The target is the SEL1-like repeat protein from Escherichia coli, and the site to be covered mixes several kinds of chemistry. Target helices present a nonpolar patch built from Ala12, Ala15, Phe18, Ile19 and Trp39. Positive charges from Lys11 and Arg14 lie along one side, with Gln22, His81 and loop residues such as Leu4, Val29 and Leu83 around the rest. A binder has to bury the greasy part while giving the charged and polar groups suitable partners. Every structure and every verdict on binding below is computed, not measured, so whether any of these designs really binds is unknown.

Target sequence: MKSLNGAGREKASRACYFIGSQYLSGHGVTQNNDLAVAWFYLAAKLGLPEAIEYISGIEKQFSAEMLKPARIEANRINAKHYLVQIPFPELLAESEAEVVVKGAK

Starting design: SLSLGALIRKILEVLLYVVSLTGSADPETDKLFDQAEELAKSEDDSAEEVEKKIKKAERILKKAEKKLKKAKQ

Predicted complex (target, then binder):
Amino acid sequence: MKSLNGAGREKASRACYFIGSQYLSGHGVTQNNDLAVAWFYLAAKLGLPEAIEYISGIEKQFSAEMLKPARIEANRINAKHYLVQIPFPELLAESEAEVVVKGAK
Amino acid sequence: SLSLGALIRKILEVLLYVVSLTGSADPETDKLFDQAEELAKSEDDSAEEVEKKIKKAERILKKAEKKLKKAKQ
Repeated sequence: MKSLNGAGREKASRACYFIGSQYLSGHGVTQNNDLAVAWFYLAAKLGLPEAIEYISGIEKQFSAEMLKPARIEANRINAKHYLVQIPFPELLAESEAEVVVKGAK
Repeated sequence: SLSLGALIRKILEVLLYVVSLTGSADPETDKLFDQAEELAKSEDDSAEEVEKKIKKAERILKKAEKKLKKAKQ
């Protein structure tokens, strides 16, 4: 059963948002903007209004190429937790193959 | 030993796994989410209060892991 309902979806979305906020601020973990946005993507896909608004804003500000690392990370996180359908199916191959590639940016 | 923030993050990730396997949050799982979020709220904790929160977080993590183990059965 891959689809969450009601209270489970709400709690999962808030948990994703909390974890993303930790990576964004670097509180209790090394700051990592790609991981932060990845967790916010998952919160948004689970229906959290705050995350939907945040993601909408950064998608207007940044190109798909700039957001690609975060989208890859969203797929990787989701593969471990099965929270939603594959968030970015078009990036699945890269999400499964690429782990650590320095020099790409 | 993990920091309090790392423990809270771990608890939440385990609980996310539980709800993904079961498709919902039963009352006990919902309580564990609330307890983890409550540990995150206070900013003015003394070192002594943080240490008590770490021990509480470790107990919550054990409960979350037990639920995950049952959900995988």

The starting design is a 73-residue minibinder whose first two helices make the modelled interface. On helix 1, binder Leu12 and Leu16 cover the nonpolar patch, while Arg9 reaches target Gln22 and Glu13 lies against Trp39 and His81. On helix 2, binder Phe33 sits over target Lys11 and Ala15, and Asp34 forms a salt bridge with Lys11. This design is the first reference. Each variant is compared with the reference of the moment and replaces it only if predicted to be better.

The first variant combines Asp30→Gly + Asp34→Glu, both on helix 2 near target Lys11. Its predicted binding is essentially unchanged, so the reference stays. Gly30 loses most of the contact Asp30 had with Lys11, but Glu34 keeps the salt bridge to that lysine. Preserving this charge pairing probably helps explain the neutral result.

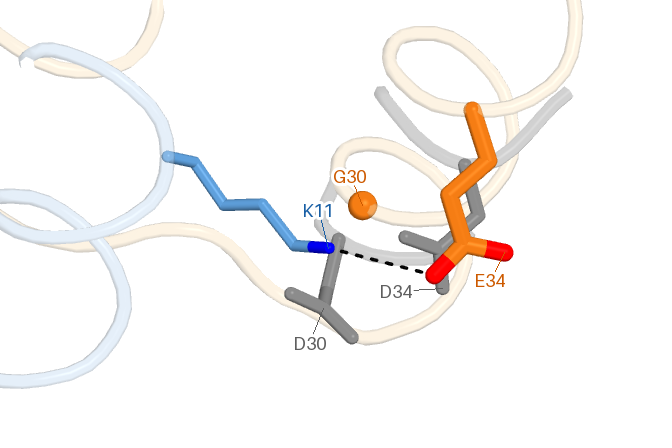
Asp34→Glu and Asp30→Gly beside target Lys11, with the old side chains in gray, the new ones in orange and the target in blue. These views use one predicted model apiece and draw its polar contacts as dashes; the text counts only contacts that most of the models share.

Next comes Phe33→Tyr, a single swap on helix 2 that adds a hydroxyl to the aromatic ring. The variant is expected to be a weaker binder, and the reference is kept. Tyr33 still rests against target Lys11 and Ala15, though binder Ser20 loses its contact with Tyr82. A likely cost is the extra polarity in a place where Phe33 is purely nonpolar.

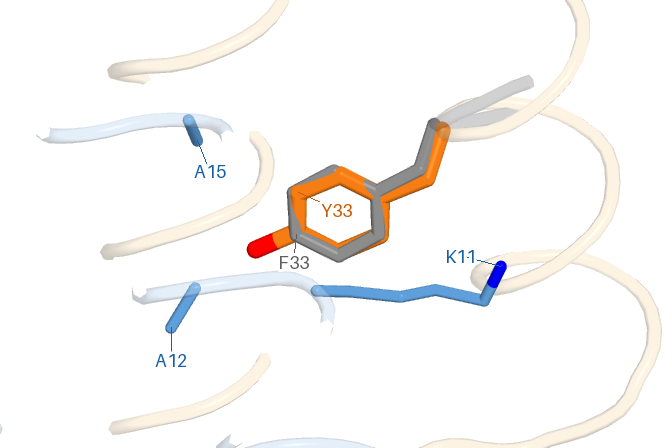
Phe33→Tyr, with target residues Lys11, Ala12 and Ala15.

Phe33→Lys + Asp34→Glu changes two neighbors on helix 2. Predicted binding is greatly reduced, and the reference does not move. The model finds no reliable placement for this variant, so there are no new contacts to compare. Lys33 would bring a positive charge close to target Lys11, a plausible source of repulsion, although the pair was tested together.

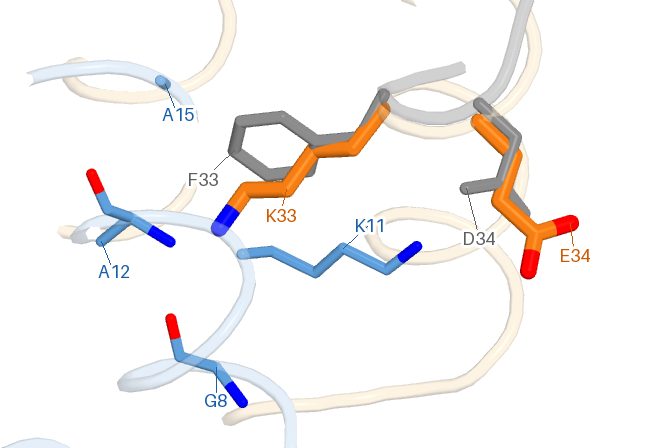
Phe33→Lys and Asp34→Glu, with the variant laid onto the earlier design's pose, near target Gly8, Lys11, Ala12 and Ala15.

With Glu37→Lys, the charge is reversed at a helix 2 position near target Arg14. This variant comes out behind in the prediction, leaving the reference in place. Glu37 makes only a slight contact with Arg14 in the reference, and Lys37 has no lasting contact with the target at all. Placing like charges near each other is the probable problem.

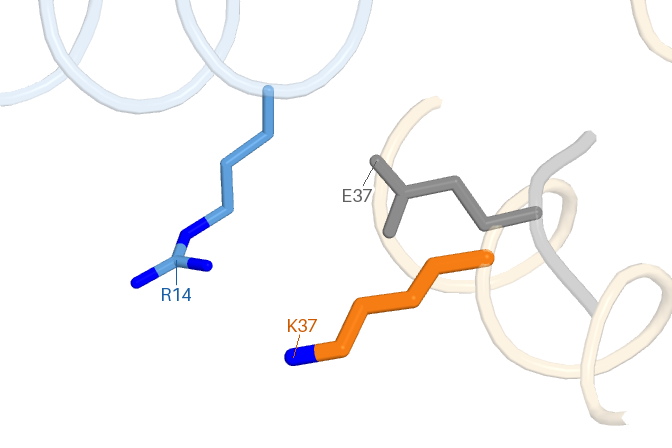
Glu37→Lys, with target Arg14.

Leu12→Val shortens a side chain in the middle of helix 1. The swap is expected to make a much weaker binder, so it is not carried forward. Leu12 touches target Ala15, Phe18 and Ile19, whereas Val12 keeps the alanine and isoleucine but loses Phe18. The smaller side chain seems to leave the nonpolar patch less well filled.

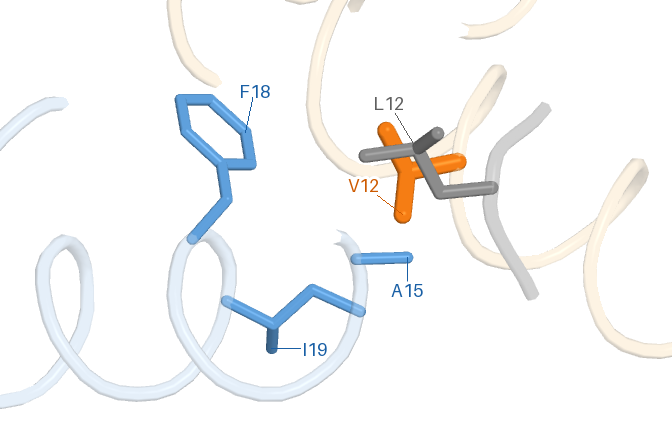
Leu12→Val, with target Ala15, Phe18 and Ile19.

Two helix 2 positions change in Asp30→Val + Phe33→His. Predicted binding is reduced, and the reference stands. Val30 still touches target Lys11, but His33 keeps only Lys11 and gives up Ala15. On helix 1, Glu13 also loses Trp39 and Leu16 loses Leu83. Histidine's smaller, more polar ring may suit this spot less than phenylalanine, though the data cannot separate the two swaps.

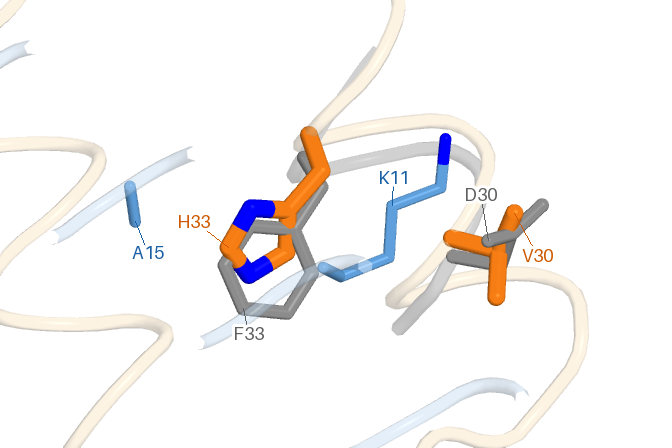
Phe33→His and Asp30→Val, with target Lys11 and Ala15.

Leu12→Phe + Glu13→Leu alters adjacent residues on helix 1. This variant is expected to be a stronger binder and becomes the new reference. Phe12 keeps all three of Leu12's partners, target Ala15, Phe18 and Ile19. Leu13 holds on to Trp39 and gains Ile19, while Glu13's contact with His81 disappears. More nonpolar surface against a nonpolar patch is a reasonable explanation, but the swaps came as a pair and neither can claim the gain alone.

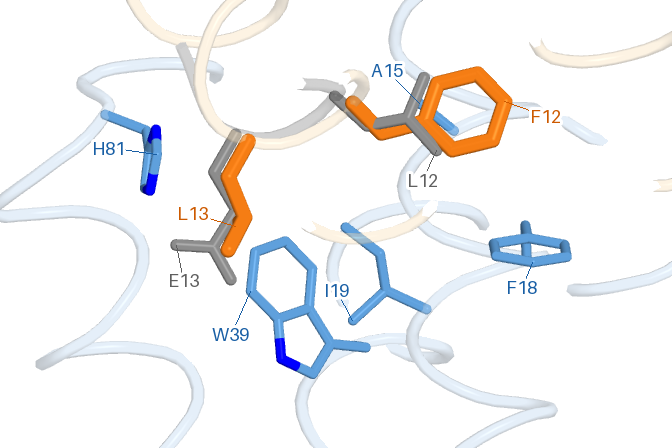
Leu12→Phe and Glu13→Leu, with target Ala15, Phe18, Ile19, Trp39 and His81.

The same two positions change in Phe12→Arg + Leu13→Met. The outcome is a far weaker predicted binder, and the reference keeps Phe12 and Leu13. No trustworthy pose emerges, so contacts cannot be compared. Arg12 would put a charge where Phe12 meets Ala15, Phe18 and Ile19, which probably matters, though Met13 may contribute too.

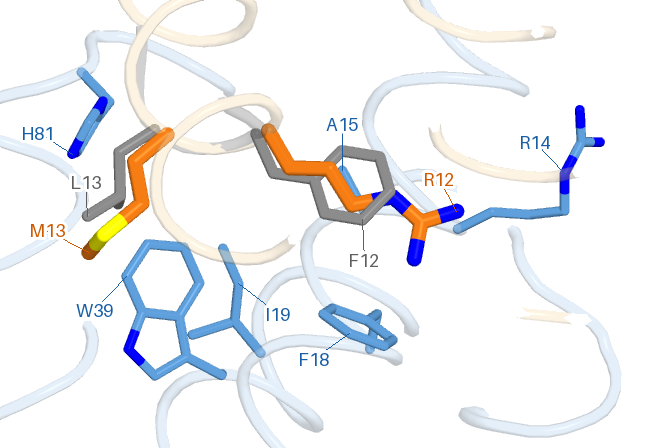
Phe12→Arg and Leu13→Met, with target Arg14, Ala15, Phe18, Ile19, Trp39 and His81.

Gln35→Glu adds a negative charge on helix 2. Predicted binding is about the same, and the reference is retained. Neither side chain makes a lasting contact with the target, which fits the lack of effect.

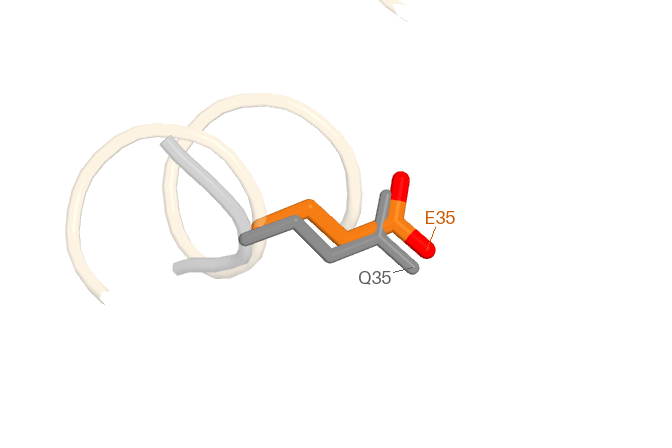
Gln35→Glu, where no target residue is close enough to be drawn.

Asp30→Glu lengthens an acidic side chain on helix 2 without changing its charge. The variant comes out ahead in the prediction and becomes the reference. The contacts do not readily explain why: Asp30 forms a salt bridge with target Lys11, whereas Glu30 only grazes Ala7, Gly8 and Lys11. Elsewhere, binder Glu37 now rests against Arg14, but whether that accounts for the gain is unclear.

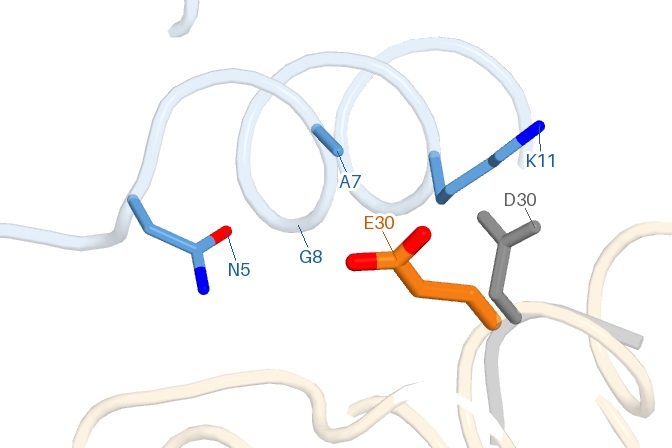
Asp30→Glu, with target Asn5, Ala7, Gly8 and Lys11.

Leu16→Glu places a charge on the helix 1 face that meets the nonpolar patch. It is expected to be a much weaker binder, and the reference is unchanged. Leu16 touches target Ala12, Ala15 and Trp39; Glu16 keeps Ala12 and adds Leu83, but loses the other two. Binder Gly23 and Ser24 gain contacts with Asn5, including a backbone-to-backbone hydrogen bond from Gly23, while Glu37 loses Arg14. The likeliest cost is a charged group among nonpolar neighbors.

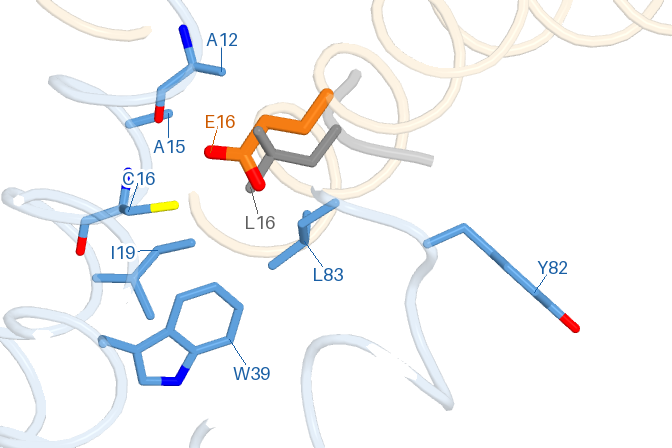
Leu16→Glu, with target Ala12, Ala15, Cys16, Ile19, Trp39, Tyr82 and Leu83.

Ala25→Arg puts a long, charged side chain in the loop between the first two helices. Predicted binding falls sharply, and Ala25 remains in the reference. Ala25 only brushes target Gly8, and Arg25 makes similarly light contacts with Asn5 and Ala7. Those contacts do not explain so large a drop, though the added bulk may be hard to accommodate.

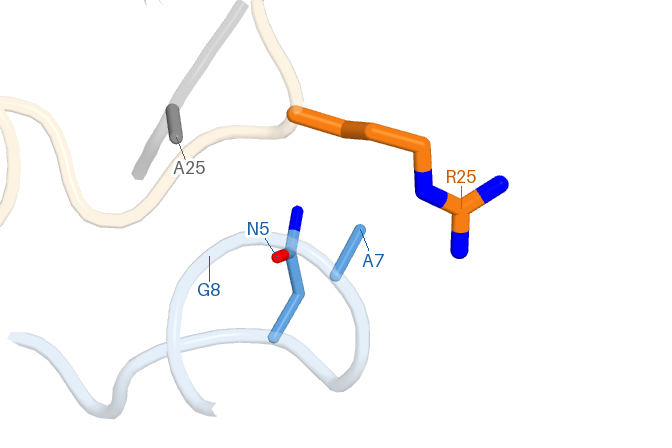
Ala25→Arg, with target Asn5, Ala7 and Gly8.

Arg9→Leu + Leu13→Tyr changes two helix 1 positions. This pair is expected to bind more weakly, so the reference holds. Leu9 still covers target Ile19, Gln22 and Val29, but Arg9's hydrogen bonds to Gln22 and to the backbone of Gly28 are gone. Tyr13 keeps Ile19 and Trp39 and gains a hydrogen bond to Tyr23. Nearby, Glu37 picks up Phe18 as Ile8 loses it. The lost polar contacts may outweigh the new one, but the two swaps are not separated.

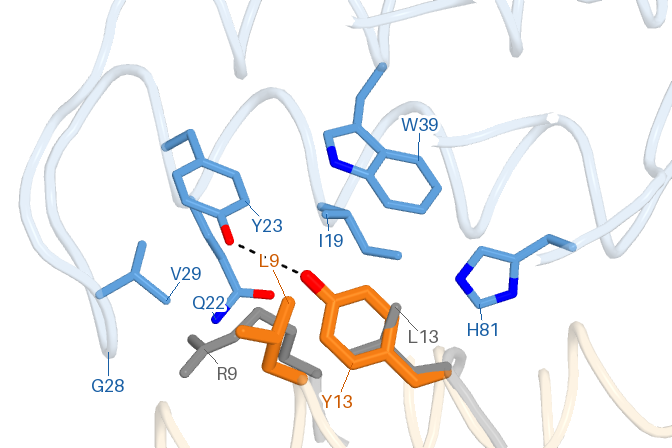
Arg9→Leu and Leu13→Tyr, with target Ile19, Gln22, Tyr23, Gly28, Val29, Trp39 and His81.

Glu37→Val replaces an acidic side chain on helix 2 with a nonpolar one. The variant comes out behind in the prediction, and Glu37 stays. In the reference, Glu37 contacts target Arg14 and forms a salt bridge with it; Val37 has no steady contact. A nonpolar side chain cannot replace that charge pairing, which probably accounts for the loss.

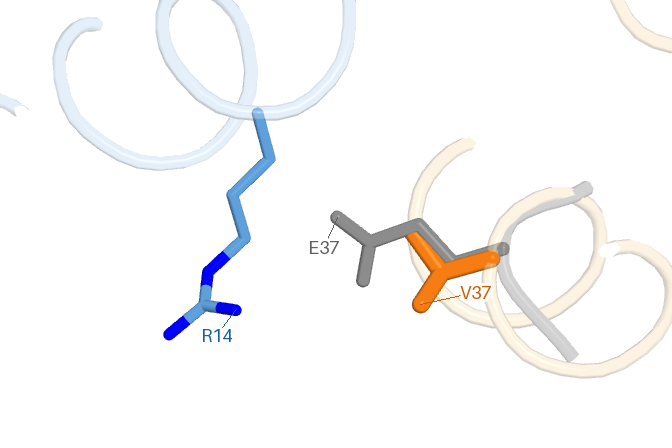
Glu37→Val, with target Arg14.

Ser20→Ile + Gly23→Ile adds bulk near the end of helix 1 and in the following loop. Predicted binding is greatly reduced, and neither swap is kept. Ile20 retains target Tyr82 and gains Leu83 but loses His81. Ile23 presses against Lys2 and Ser3, where Gly23 lightly touches Ser3, Leu4 and Asn5, and binder Val19 gains Gly8. Since contacts are gained as well as lost, they do not settle the matter; the added bulk may fit poorly.

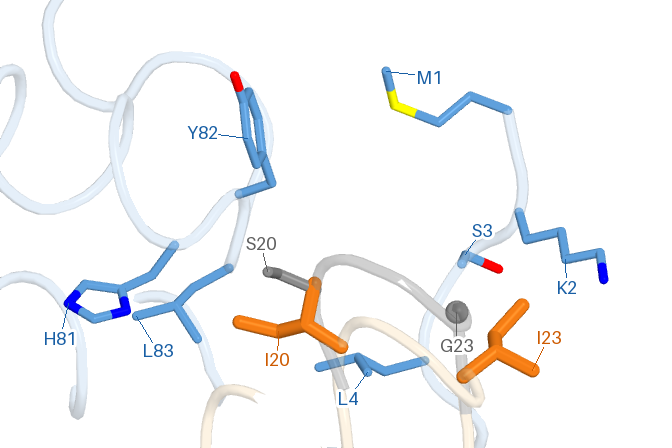
Ser20→Ile and Gly23→Ile, with target Met1, Lys2, Ser3, Leu4, His81, Tyr82 and Leu83.

Leu16→Ser + Ala25→Gln joins a helix 1 swap to one in the loop. The variant is expected to be a far weaker binder, and the reference remains. The model gives no dependable pose from which to read contacts. Ser16 is too small and polar to replace Leu16's nonpolar cover over Ala12, Ala15 and Trp39, a likely factor, but Gln25 could also contribute.

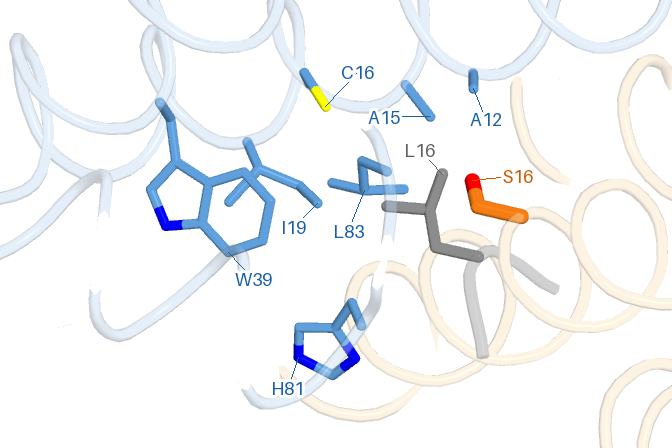
Leu16→Ser, with target Ala12, Ala15, Cys16, Ile19, Trp39, His81 and Leu83.

Gly23→Asn + Glu28→Asp makes one change in the loop and one on helix 2. Predicted binding is practically unchanged, so the reference is not replaced. Asn23 makes only light contacts, spread from target Met1 to Asn5, while residue 28 has no steady target contact in either form. With little altered at the interface and the charge at 28 preserved, a neutral result is unsurprising.

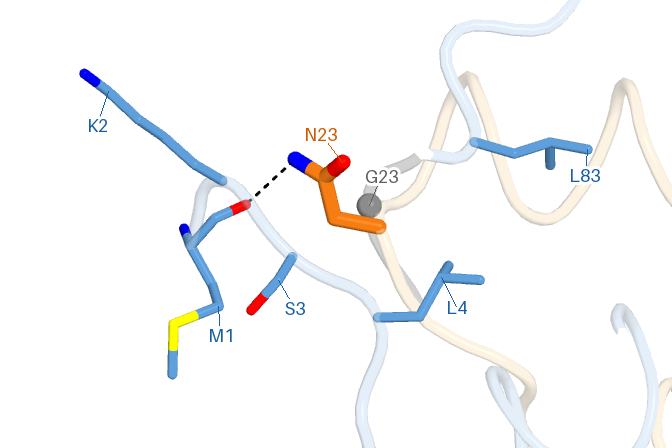
Gly23→Asn, with target Met1, Lys2, Ser3, Leu4 and Leu83.

Arg9→Ile + Phe12→Met alters two contact positions on helix 1. The pair is predicted to bind about as well as the reference, which is retained. Met12 keeps target Ala15, Phe18 and Ile19. Ile9 touches Gln22, Gly28 and Val29, but loses Ile19 and both of Arg9's hydrogen bonds. Gly5's backbone hydrogen bond to Gln22 and Glu37's contact with Arg14 also vanish. The listed losses do not show up in the outcome; Met12's continued nonpolar cover may help offset them.

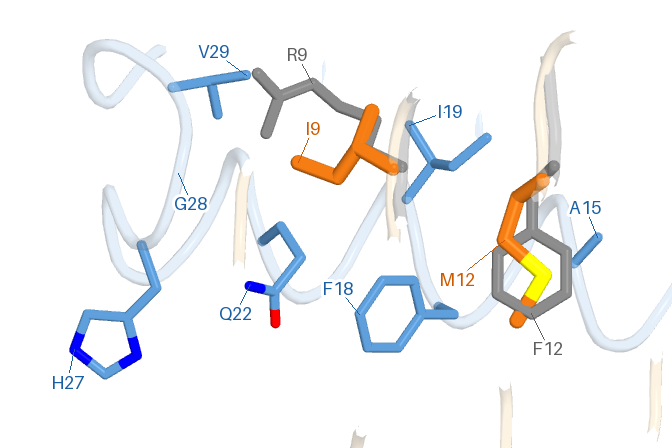
Arg9→Ile and Phe12→Met, with target Ala15, Phe18, Ile19, Gln22, His27, Gly28 and Val29.

The overall best is therefore the reference carrying Leu12→Phe, Glu13→Leu and Asp30→Glu. It is predicted to be a far stronger binder than the starting design, with a confidently modelled interface.

Final design: SLSLGALIRKIFLVLLYVVSLTGSADPETEKLFDQAEELAKSEDDSAEEVEKKIKKAERILKKAEKKLKKAKQ

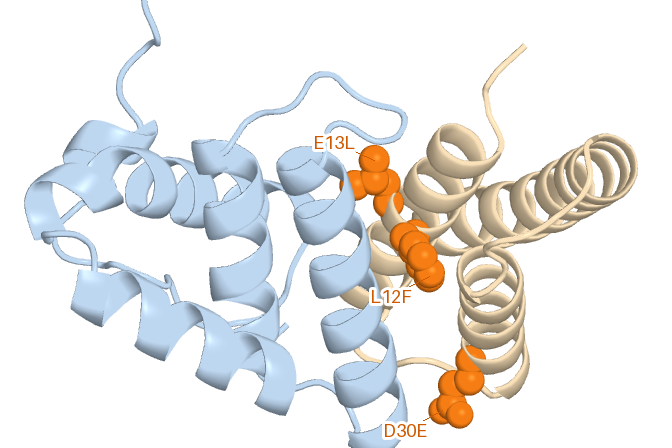
The whole final complex, with the target in pale blue, the binder in pale orange, and the side chains that differ from the start shown as orange spheres.

What the predictions favor here is a nonpolar helix 1 flanked by acidic groups on helix 2. Binder position 12 needs a large nonpolar side chain to cover target Ala15, Phe18 and Ile19: Phe serves well, Met appears tolerated, and Val is too small. Position 16 favors Leu against Ala12, Ala15 and Trp39; Glu is strongly disfavored, and Ser fares badly in a pair. Leu at 13 belongs to the improved pair, but its own share is unknown.

On helix 2, position 33 favors Phe over Tyr, with Lys and His also doing poorly in combinations. Position 37 wants Glu opposite target Arg14, since both Lys and Val weaken the prediction. Position 34 carries an acid that pairs with Lys11, and Glu seems able to stand in for Asp. At 30, Glu is the best choice seen, for reasons the contacts leave open.

Arg9 makes attractive polar contacts, yet the neutral Ile9 and Met12 pair suggests they may not be essential. In the loop, Ala25 should stay small, as Arg there is costly; Gly23 seems to tolerate Asn, while Ile at both 20 and 23 is best avoided. Above all, the predictions advise against putting charge into the nonpolar center or positive charge beside Lys11 and Arg14.